# Changing a nanobody step by step against a DUF6538 protein

The target is a DUF6538 domain-containing protein from Vibrionaceae.

Target sequence: MYLQKAPNGVYQTRICVPKPLQSFGYPFDIKVSLRTKERSEAIARNFIVANYLRLAIGSIDPSHPPKFAHFKSVLDQKIDNIRHTFAAESISYGHPKFRPFESGVIS

Starting nanobody, numbered sequentially along its chain: QVQLQESGGGLVQPGGSLRLSCAASGSIASIDLVGWYRQAPGKQREPVAISPIGVSPGYAEPVKGRFTISRDNAQNKVYLQMNSLKPEDTAVYYCWLLSSSEMTFSWGQGTQVTVSS

The two are predicted to dock like this:
Amino acid sequence: MYLQKAPNGVYQTRICVPKPLQSFGYPFDIKVSLRTKERSEAIARNFIVANYLRLAIGSIDPSHPPKFAHFKSVLDQKIDNIRHTFAAESISYGHPKFRPFESGVIS
Amino acid sequence: QVQLQESGGGLVQPGGSLRLSCAASGSIASIDLVGWYRQAPGKQREPVAISPIGVSPGYAEPVKGRFTISRDNAQNKVYLQMNSLKPEDTAVYYCWLLSSSEMTFSWGQGTQVTVSS
């Protein structure tokens, strides 16, 4: 897990690019914002985003990688799609047994 | 969209093992991410394990070395092998899938795991 806090206080994930891809013009690393300043939320989001980055990089054919600009364009689109799921309100209401909170109902 | 149903939960003593199963109503062979999260009473959901298609799984620190996630794409199932169970593992376990193409995050009904002597 490559969780970092950027200078503006927003958490991000960072993954180093494998050296063979760097020789094809890929950068040293890729950073993706998790769009939260809350650490617990960042940890949960990072679990998804960091592992998607491993998937995306691991899917590159190292003998015939795409140009980085194309790879990054597709990656950014997929990351934006994943960020859409961070608004989990609809998933919570669709879950038949999910309850936001029920304990401590007393005085 | 794909519906998920967990099974295999139950009551087990500390140090015991359980294997959770998750049956999907459709193909998971092209789904980017599948995984498990858990929720204990009065706590927020927390990640447990994740299986990106085609690469090695990831695990949350509290379960690393004890839990193993796997896929069976032929049967459209996801599994969680849980060994060396502790009382702190007591929770409802939910399997989930995430498609970056469909912008969906689906999860099942959950299965209760209780670790108690």
């Amino acid at each position: 897990m490559y969780l970092q806090k950027a200078p503006n206080g927003v958490y991000q994930t960072r993954i180093c690019v494998p050296k063979p891809l760097q020789s094809f013009g890929y950068p040293f690393d890729i950073k993706v914002s998790l769009r939260t300043k809350e650490r617990s939320e960042a940890i949960a989001r990072n679990f998804i985003v960091a592992n998607y980055l491993r998937l995306a990089i691991g899917s590159i054919d190292p003998s015939h990688p795409p140009k980085f600009a194309h790879f990054k364009s597709v990656l950014d689109q997929k990351i934006d799609n994943i960020r859409h799921t961070f608004a989990a309100e609809s998933i919570s209401y669709g879950h038949p047994k999910f309850r936001p909170f029920e304990s401590g109902v007393i005085s | 969209q794909v519906q998920l149903q967990e099974s295999g939960g139950g009551l087990v003593q500390p140090g015991g093992s359980l294997r959770l199963s998750c049956a999907a109503s459709g193909s998971i062979a092209s789904i980017d991410l599948v995984g498990w999260y858990r929720q204990a009473p009065g706590k927020q959901r927390e990640p447990v394990a994740i299986s990106p298609i085609g690469v090695s799984p990831g695990y949350a620190e509290p379960v690393k070395g004890r839990f193993t996630i796997s896929r069976d794409n032929a049967q459209n199932k996801v599994y969680l092998q849980m060994n060396s169970l502790k009382p702190e593992d007591t929770a409802v376990y939910y399997c989930w899938l995430l498609s970056s193409s469909e912008m969906t995050f689906s999860w099942g009904q959950g299965t209760q795991v209780t670790v108690s002597s």

Nothing here is measured in a lab: the structures are predicted, and each effect is judged by how the model scores the interface.

## Step 1: S100A

What happens when Ser100, in the binder's CDR3 loop, loses its hydroxyl?

Prediction: S100A is superior by the score. Serine touches only target Lys78, whereas alanine nestles against target Tyr52, Lys78 and Ile82, with a hydrogen bond from its backbone to Asn81. A methyl group probably suits these largely nonpolar surroundings better. Binder Leu33 also gains target Ile48, and binder Val55 gains target Arg54. This design becomes the template, the running best on which changes are made.

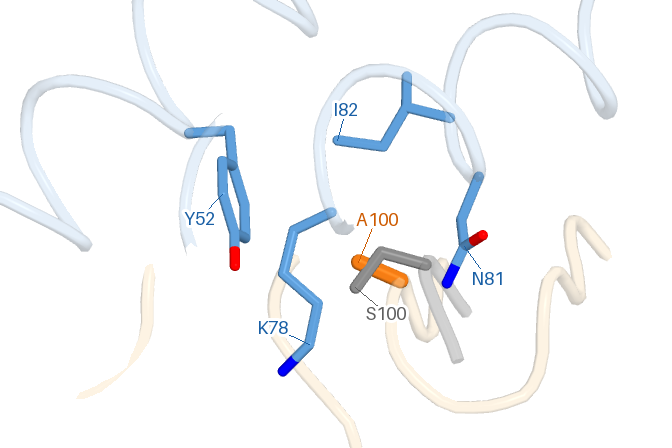
S100A with target Tyr52, Lys78, Asn81 and Ile82; the old side chain is gray, the new one orange and the target's residues blue. These views use one predicted model apiece and draw its polar contacts as dashes; the text follows the consensus of the predictions, so the two can differ.

## Step 2: L33I/S106R

How does the binder fare with isoleucine at CDR1 position 33 and arginine at CDR3 position 106?

Prediction: The pair is a predicted loss. Leu33 lies against target Ile48 and Tyr52; in a shifted pose, isoleucine trades Ile48 for Asn51. Arg106 reaches target Val105, where serine has no lasting partner. Either change could be responsible, and neither is kept.

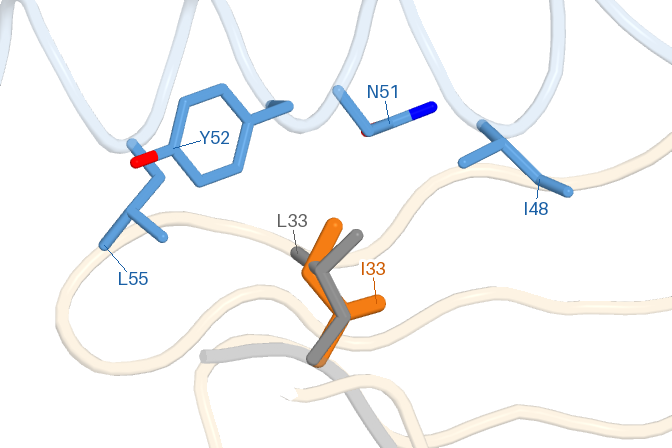
L33I with target Ile48, Asn51, Tyr52 and Leu55.

## Step 3: I50W

What does tryptophan do in place of Ile50 in CDR2?

Prediction: It is predicted to destabilize the complex greatly. Ile50 rests on target Phe47 and Asn51, but with tryptophan the model cannot place the binder reliably. The double ring is probably too large for the space, and Ile50 stays.

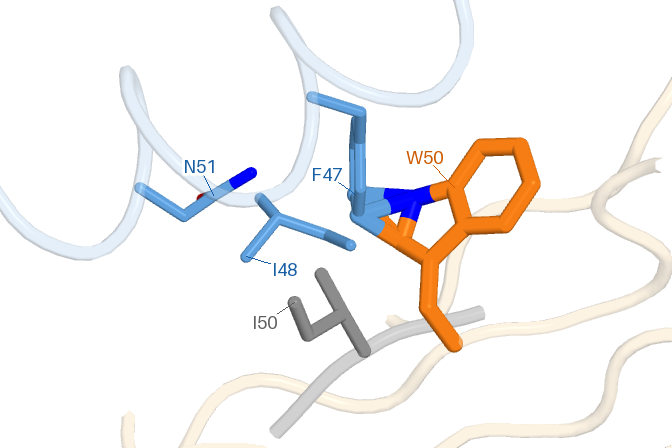
I50W with target Phe47, Ile48 and Asn51.

## Step 4: S101N

Does it matter whether CDR3 position 101 carries serine or asparagine?

Prediction: The two are about level by the score. Both form a hydrogen bond to target Lys78, so they appear to do the same job. A new contact between binder Phe105 and target Glu89 brings no clear benefit, and the template keeps serine.

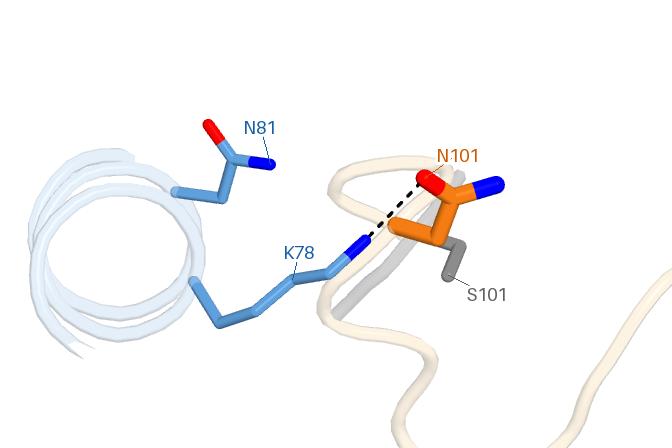
S101N with target Lys78 and Asn81.

## Step 5: L98V

What follows from shortening CDR3's Leu98 to valine?

Prediction: The result is a large predicted loss. Leucine leans on target Ile82, while the variant has no dependable pose. Valine, shorter and branched nearer the backbone, may fail to reach that hydrophobic partner. Leu98 is retained.

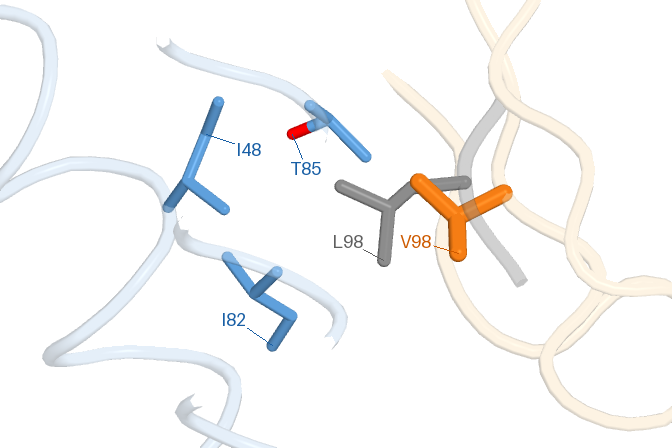
L98V laid onto the earlier design's pose, with target Ile48, Ile82 and Thr85.

## Step 6: D32W

How does a large aromatic compare with the small, acidic Asp32 in CDR1?

Prediction: D32W is far inferior by the score. Tryptophan keeps aspartate's contacts with target Tyr52 and Leu55 and adds Lys78. However, the binder moves: its Ala100 loses target Tyr52 and Lys78, and its Leu33 loses target Ile48. The ring seems to make room by displacing useful packing, and the change is dropped.

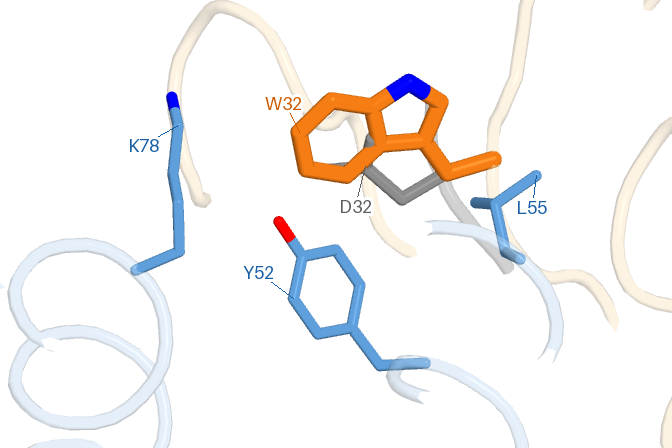
D32W with target Tyr52, Leu55 and Lys78.

## Step 7: T104W

What if tryptophan replaces Thr104 in CDR3?

Prediction: Predicted binding is essentially unchanged. Threonine grazes target Thr85, and tryptophan only brushes target Gly104, Val105 and Ile106. Its binder neighbours gain contacts along that stretch, but others vanish, including the hydrogen bond from binder Ser101 to target Lys78. Gains and losses may cancel. The template stands.

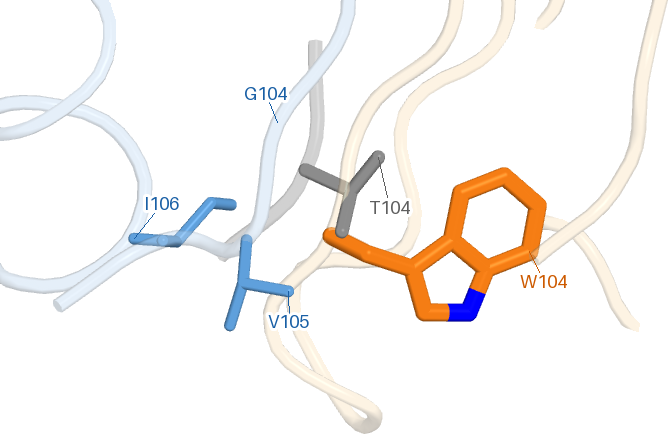
T104W with target Gly104, Val105 and Ile106.

## Step 8: I53R

What comes of exchanging CDR2's hydrophobic Ile53 for a charged arginine?

Prediction: I53R is predicted to bind better. Either residue makes only glancing contact with target Leu55, though the pose adjusts and binder Gln44 meets target Tyr93. These contacts do not clearly explain the gain. Arg53 joins Ala100 in the template.

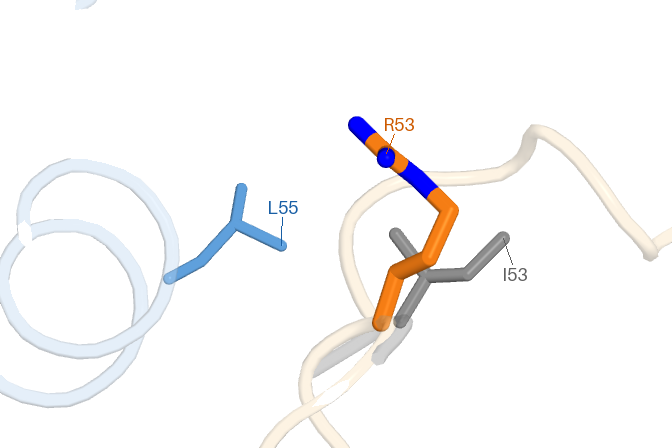
I53R with target Leu55.

## Step 9: L33V/F105P

What is the effect of valine at CDR1 position 33 together with proline at CDR3 position 105?

Prediction: The pair is predicted to bind far worse. In the template, Leu33 touches target Ile48 and Tyr52, and Phe105 touches target Ile48 and Thr85. The variant cannot be positioned with confidence. Both changes remove hydrophobic surface and proline restricts the backbone, but their effects cannot be separated. Both are discarded.

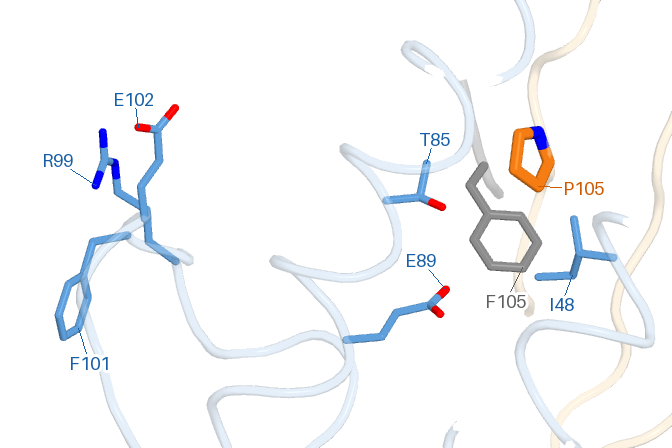
F105P with target Ile48, Thr85, Glu89, Arg99, Phe101 and Glu102.

## Step 10: D32Y

How does tyrosine fare in place of CDR1's Asp32?

Prediction: It is inferior by the score. Aspartate touches target Tyr52 in this template, and tyrosine adds Leu55. The pose shifts and new contacts form elsewhere, yet binder Ala100 again loses target Tyr52, and binder Leu33 loses target Ile48. As with tryptophan, bulk here appears to unseat nearby residues. Asp32 stays.

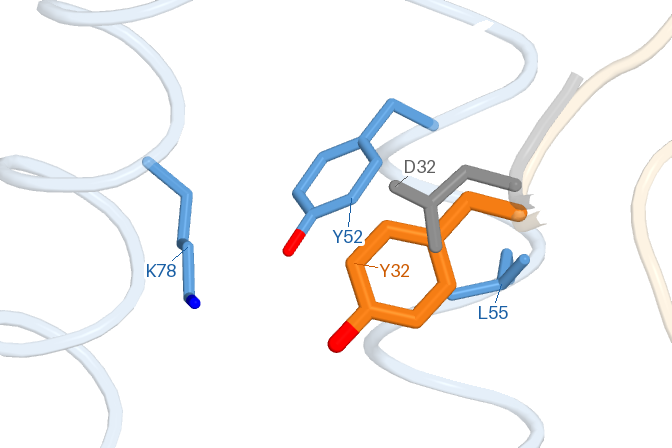
D32Y with target Tyr52, Leu55 and Lys78.

## Step 11: P52T/S101T

What happens with threonine at both CDR2 position 52 and CDR3 position 101?

Prediction: This is a large predicted loss. Pro52 sits against target Asn51 and Leu55, while Thr52 keeps only Asn51 as the binder shifts. Thr101 preserves the hydrogen bond to target Lys78. Suspicion therefore falls on removing the proline, though this step does not isolate it. Neither change is kept.

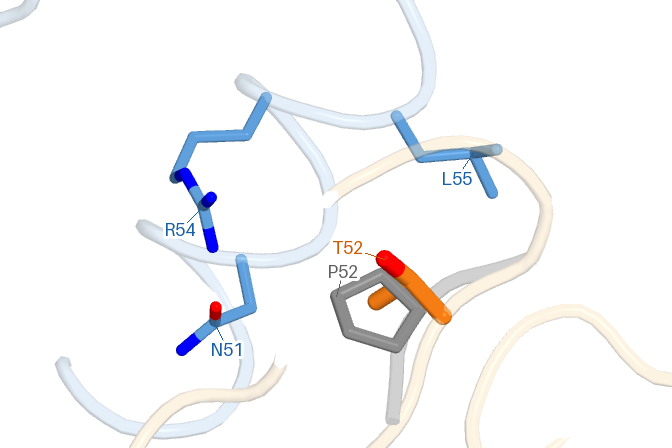
P52T with target Asn51, Arg54 and Leu55.

## Step 12: T104S

Does trimming CDR3's Thr104 to serine make a difference?

Prediction: The change is about neutral by the score. Threonine has no consistent partner in this template, and serine merely skims target Gly104 and Ile106. Since tryptophan is also neutral here, this side chain probably contributes little. The template keeps Thr104.

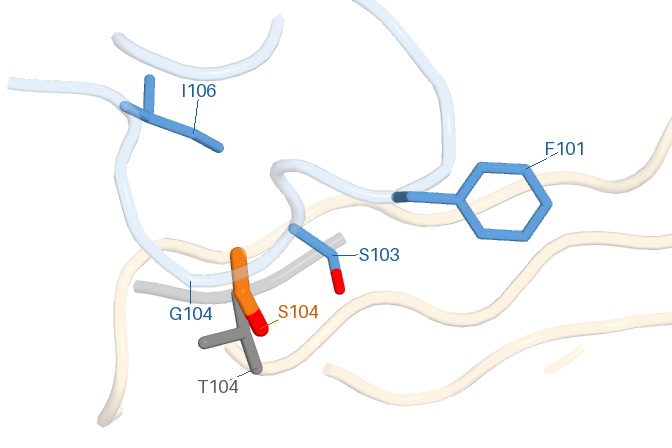
T104S with target Phe101, Ser103, Gly104 and Ile106.

## Step 13: M103E

What does an acidic glutamate do in place of Met103 in CDR3?

Prediction: Modelled binding stays about the same. Both side chains lie along target Asn81 and His84, and glutamate adds a hydrogen bond to His84. That bond may only repay the cost of taking a charge partly out of water. The change is not carried forward.

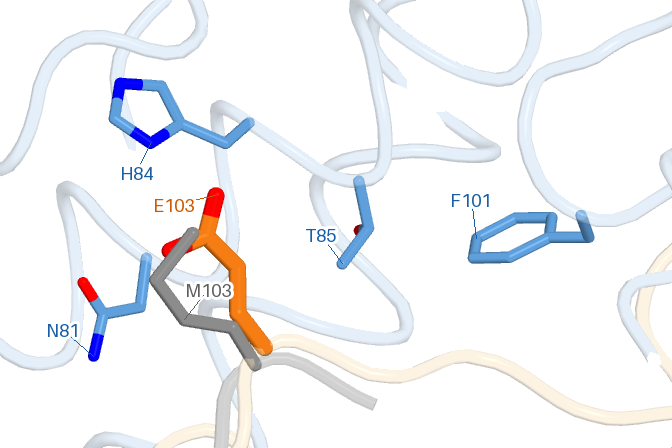
M103E with target Asn81, His84, Thr85 and Phe101.

## Step 14: P52E

What if CDR2's Pro52 alone changes, to glutamate?

Prediction: P52E is predicted to destabilize the complex severely. Proline's packing against target Asn51 and Leu55 gives way to an uncertain pose. The cause could be the negative charge or the loss of the ring that constrains the loop. Pro52 remains.

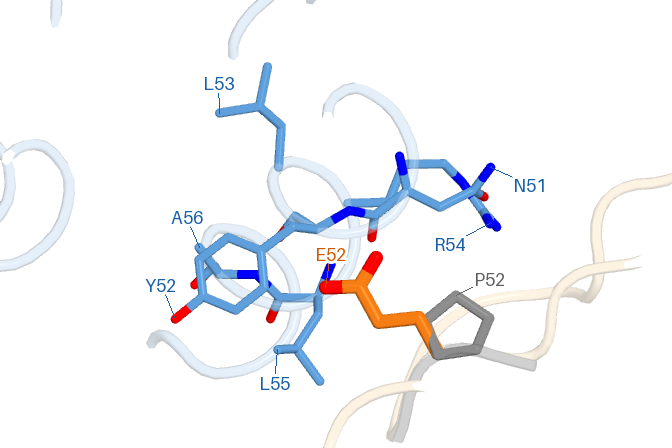
P52E laid onto the earlier design's pose, with target residues Asn51 through Ala56.

## Step 15: P52K

How does the opposite charge, a lysine, fare at the same position?

Prediction: P52K is also far inferior by the score, and again no trustworthy pose emerges. With both charges disfavored, and threonine part of another large loss, the likeliest reading is that proline's compact, rigid shape matters beside target Asn51 and Leu55. The template is unchanged.

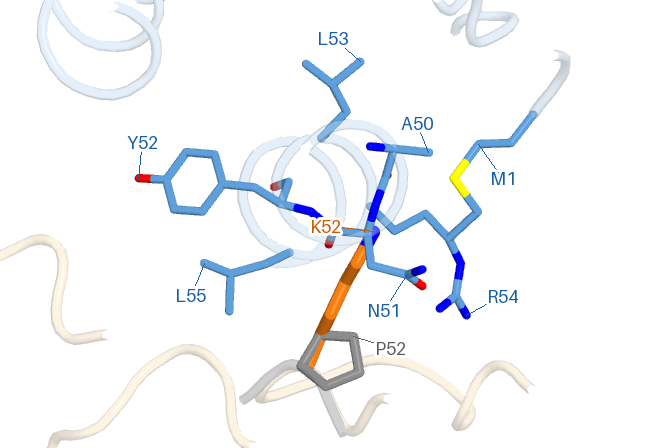
P52K laid onto the earlier design's pose, with target Met1 and Ala50 through Leu55.

## Step 16: F105W

What follows from enlarging CDR3's Phe105 to tryptophan?

Prediction: The variant roughly ties with the template by the score. Phenylalanine contacts target Ile48 and Thr85. Tryptophan gives up Ile48, keeps Thr85 and spreads over target Ala88 and Ser103 through Ile106, with hydrogen bonds to the target backbone at Glu102 and Gly104. Most additions lie near the target's chain end, which may be too mobile to reward them. The change is set aside.

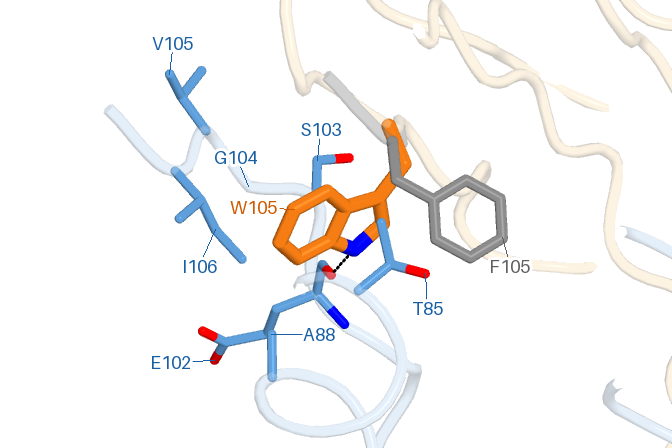
F105W with target Thr85, Ala88 and Glu102 through Ile106.

## Step 17: V55Y/T104W

What do two aromatics do together, tyrosine at CDR2 position 55 and tryptophan at CDR3 position 104?

Prediction: They are predicted to bind much worse. Val55 covers target Arg54 and Leu55. Tyrosine leaves Arg54 for Gly58, forming hydrogen bonds to the target backbone at Gly58 and Ser59. Trp104 makes only faint contact with target Val105 and Ile106. T104W alone is neutral on an earlier template, so V55Y is the likelier cause. Neither is adopted.

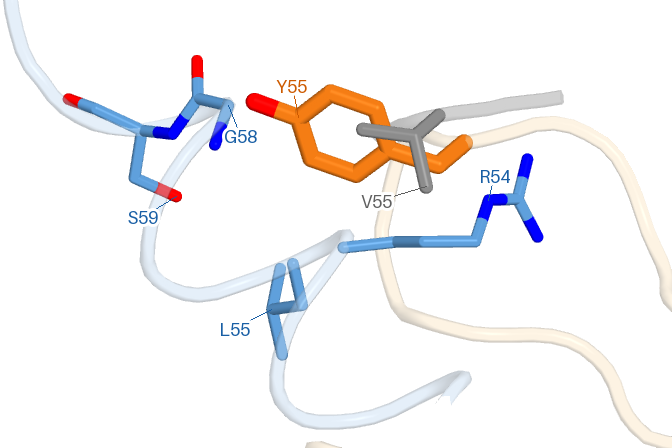
V55Y with target Arg54, Leu55, Gly58 and Ser59.

## Step 18: M103G/F105Q

How does CDR3 respond to glycine at position 103 and glutamine at position 105?

Prediction: The pair is a predicted gain. Met103 lies on target Asn81 and His84, whereas glycine hardly touches Asn81 and Thr85. Gln105 gives up phenylalanine's contact with target Ile48, keeps Thr85 and forms a hydrogen bond to Glu89. In the shifted pose, binder Leu98 gains target Thr85, and the backbone of binder Ser101 bonds to target Asn81.

Glycine may let the loop settle against this helix while the amide suits its polar face, but neither change can be credited alone. Both enter the template.

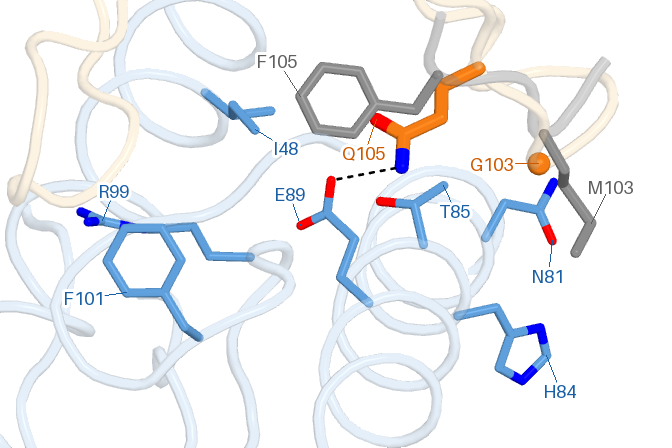
M103G/F105Q with target Ile48, Asn81, His84, Thr85, Glu89, Arg99 and Phe101.

## Step 19: D32W

With CDR2 and CDR3 altered since step 6, what does tryptophan now do at CDR1 position 32?

Prediction: It is again a large predicted loss. Aspartate touches target Tyr52, and tryptophan adds Leu55 and Lys78. The pose moves, and although binder Gln105 gains a hydrogen bond to target Thr85, binder Leu98 loses its contact there. Bulk once more seems to disturb the overall fit, so Asp32 stays.

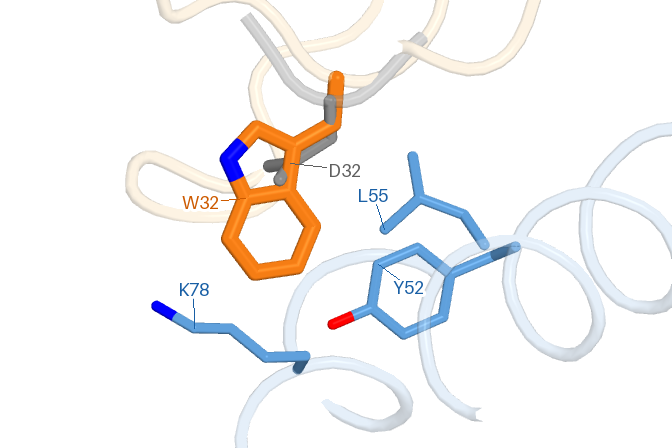
D32W with target Tyr52, Leu55 and Lys78.

## The resulting design

The best design comes from step 18 and carries I53R/S100A/M103G/F105Q. It is far superior to the start by the score, and its interface is predicted with confidence.

Final sequence: QVQLQESGGGLVQPGGSLRLSCAASGSIASIDLVGWYRQAPGKQREPVAISPRGVSPGYAEPVKGRFTISRDNAQNKVYLQMNSLKPEDTAVYYCWLLSASEGTQSWGQGTQVTVSS

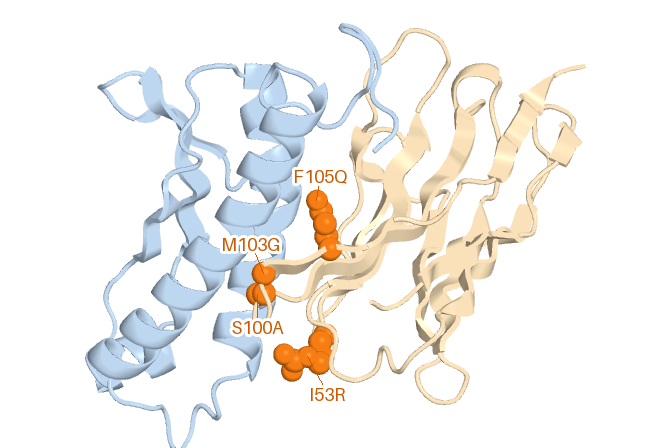
The whole final complex, with the target pale blue, the binder pale orange and the side chains that differ from the start as orange spheres.

## What this target wants from a binder

Along the target's helical stretch from Phe47 to Leu55, the predictions favor mostly compact, nonpolar side chains. Binder Ile50 covers target Phe47 and Asn51, the rigid Pro52 meets target Asn51 and Leu55, and Val55 rests on target Arg54 and Leu55. Binder Asp32 and Leu33 share target Tyr52. Binder Pro47, Trp96 and Ser56, all untested, engage target Phe47, Ile48 and Arg54 respectively.

Along the stretch from target Lys78 to Glu89, they favor a close-fitting CDR3: leucine's reach at binder position 98, a small alanine at 100, a hydrogen-bonding side chain at 101, and glycine at 103 paired with glutamine at 105. The binder's framework Arg45, also untested, adds a salt bridge to target Glu89. In CDR2, arginine is preferred to isoleucine at 53 for reasons the contacts leave unclear.

The predictions disfavor large aromatics at binder positions 32 and 50, and probably 55, as well as shortening Leu98 or replacing Pro52. Extra contacts with the target's chain end bring no clear gain. Overall, they favor a snug fit against the helices over larger side chains that simply touch more of the target.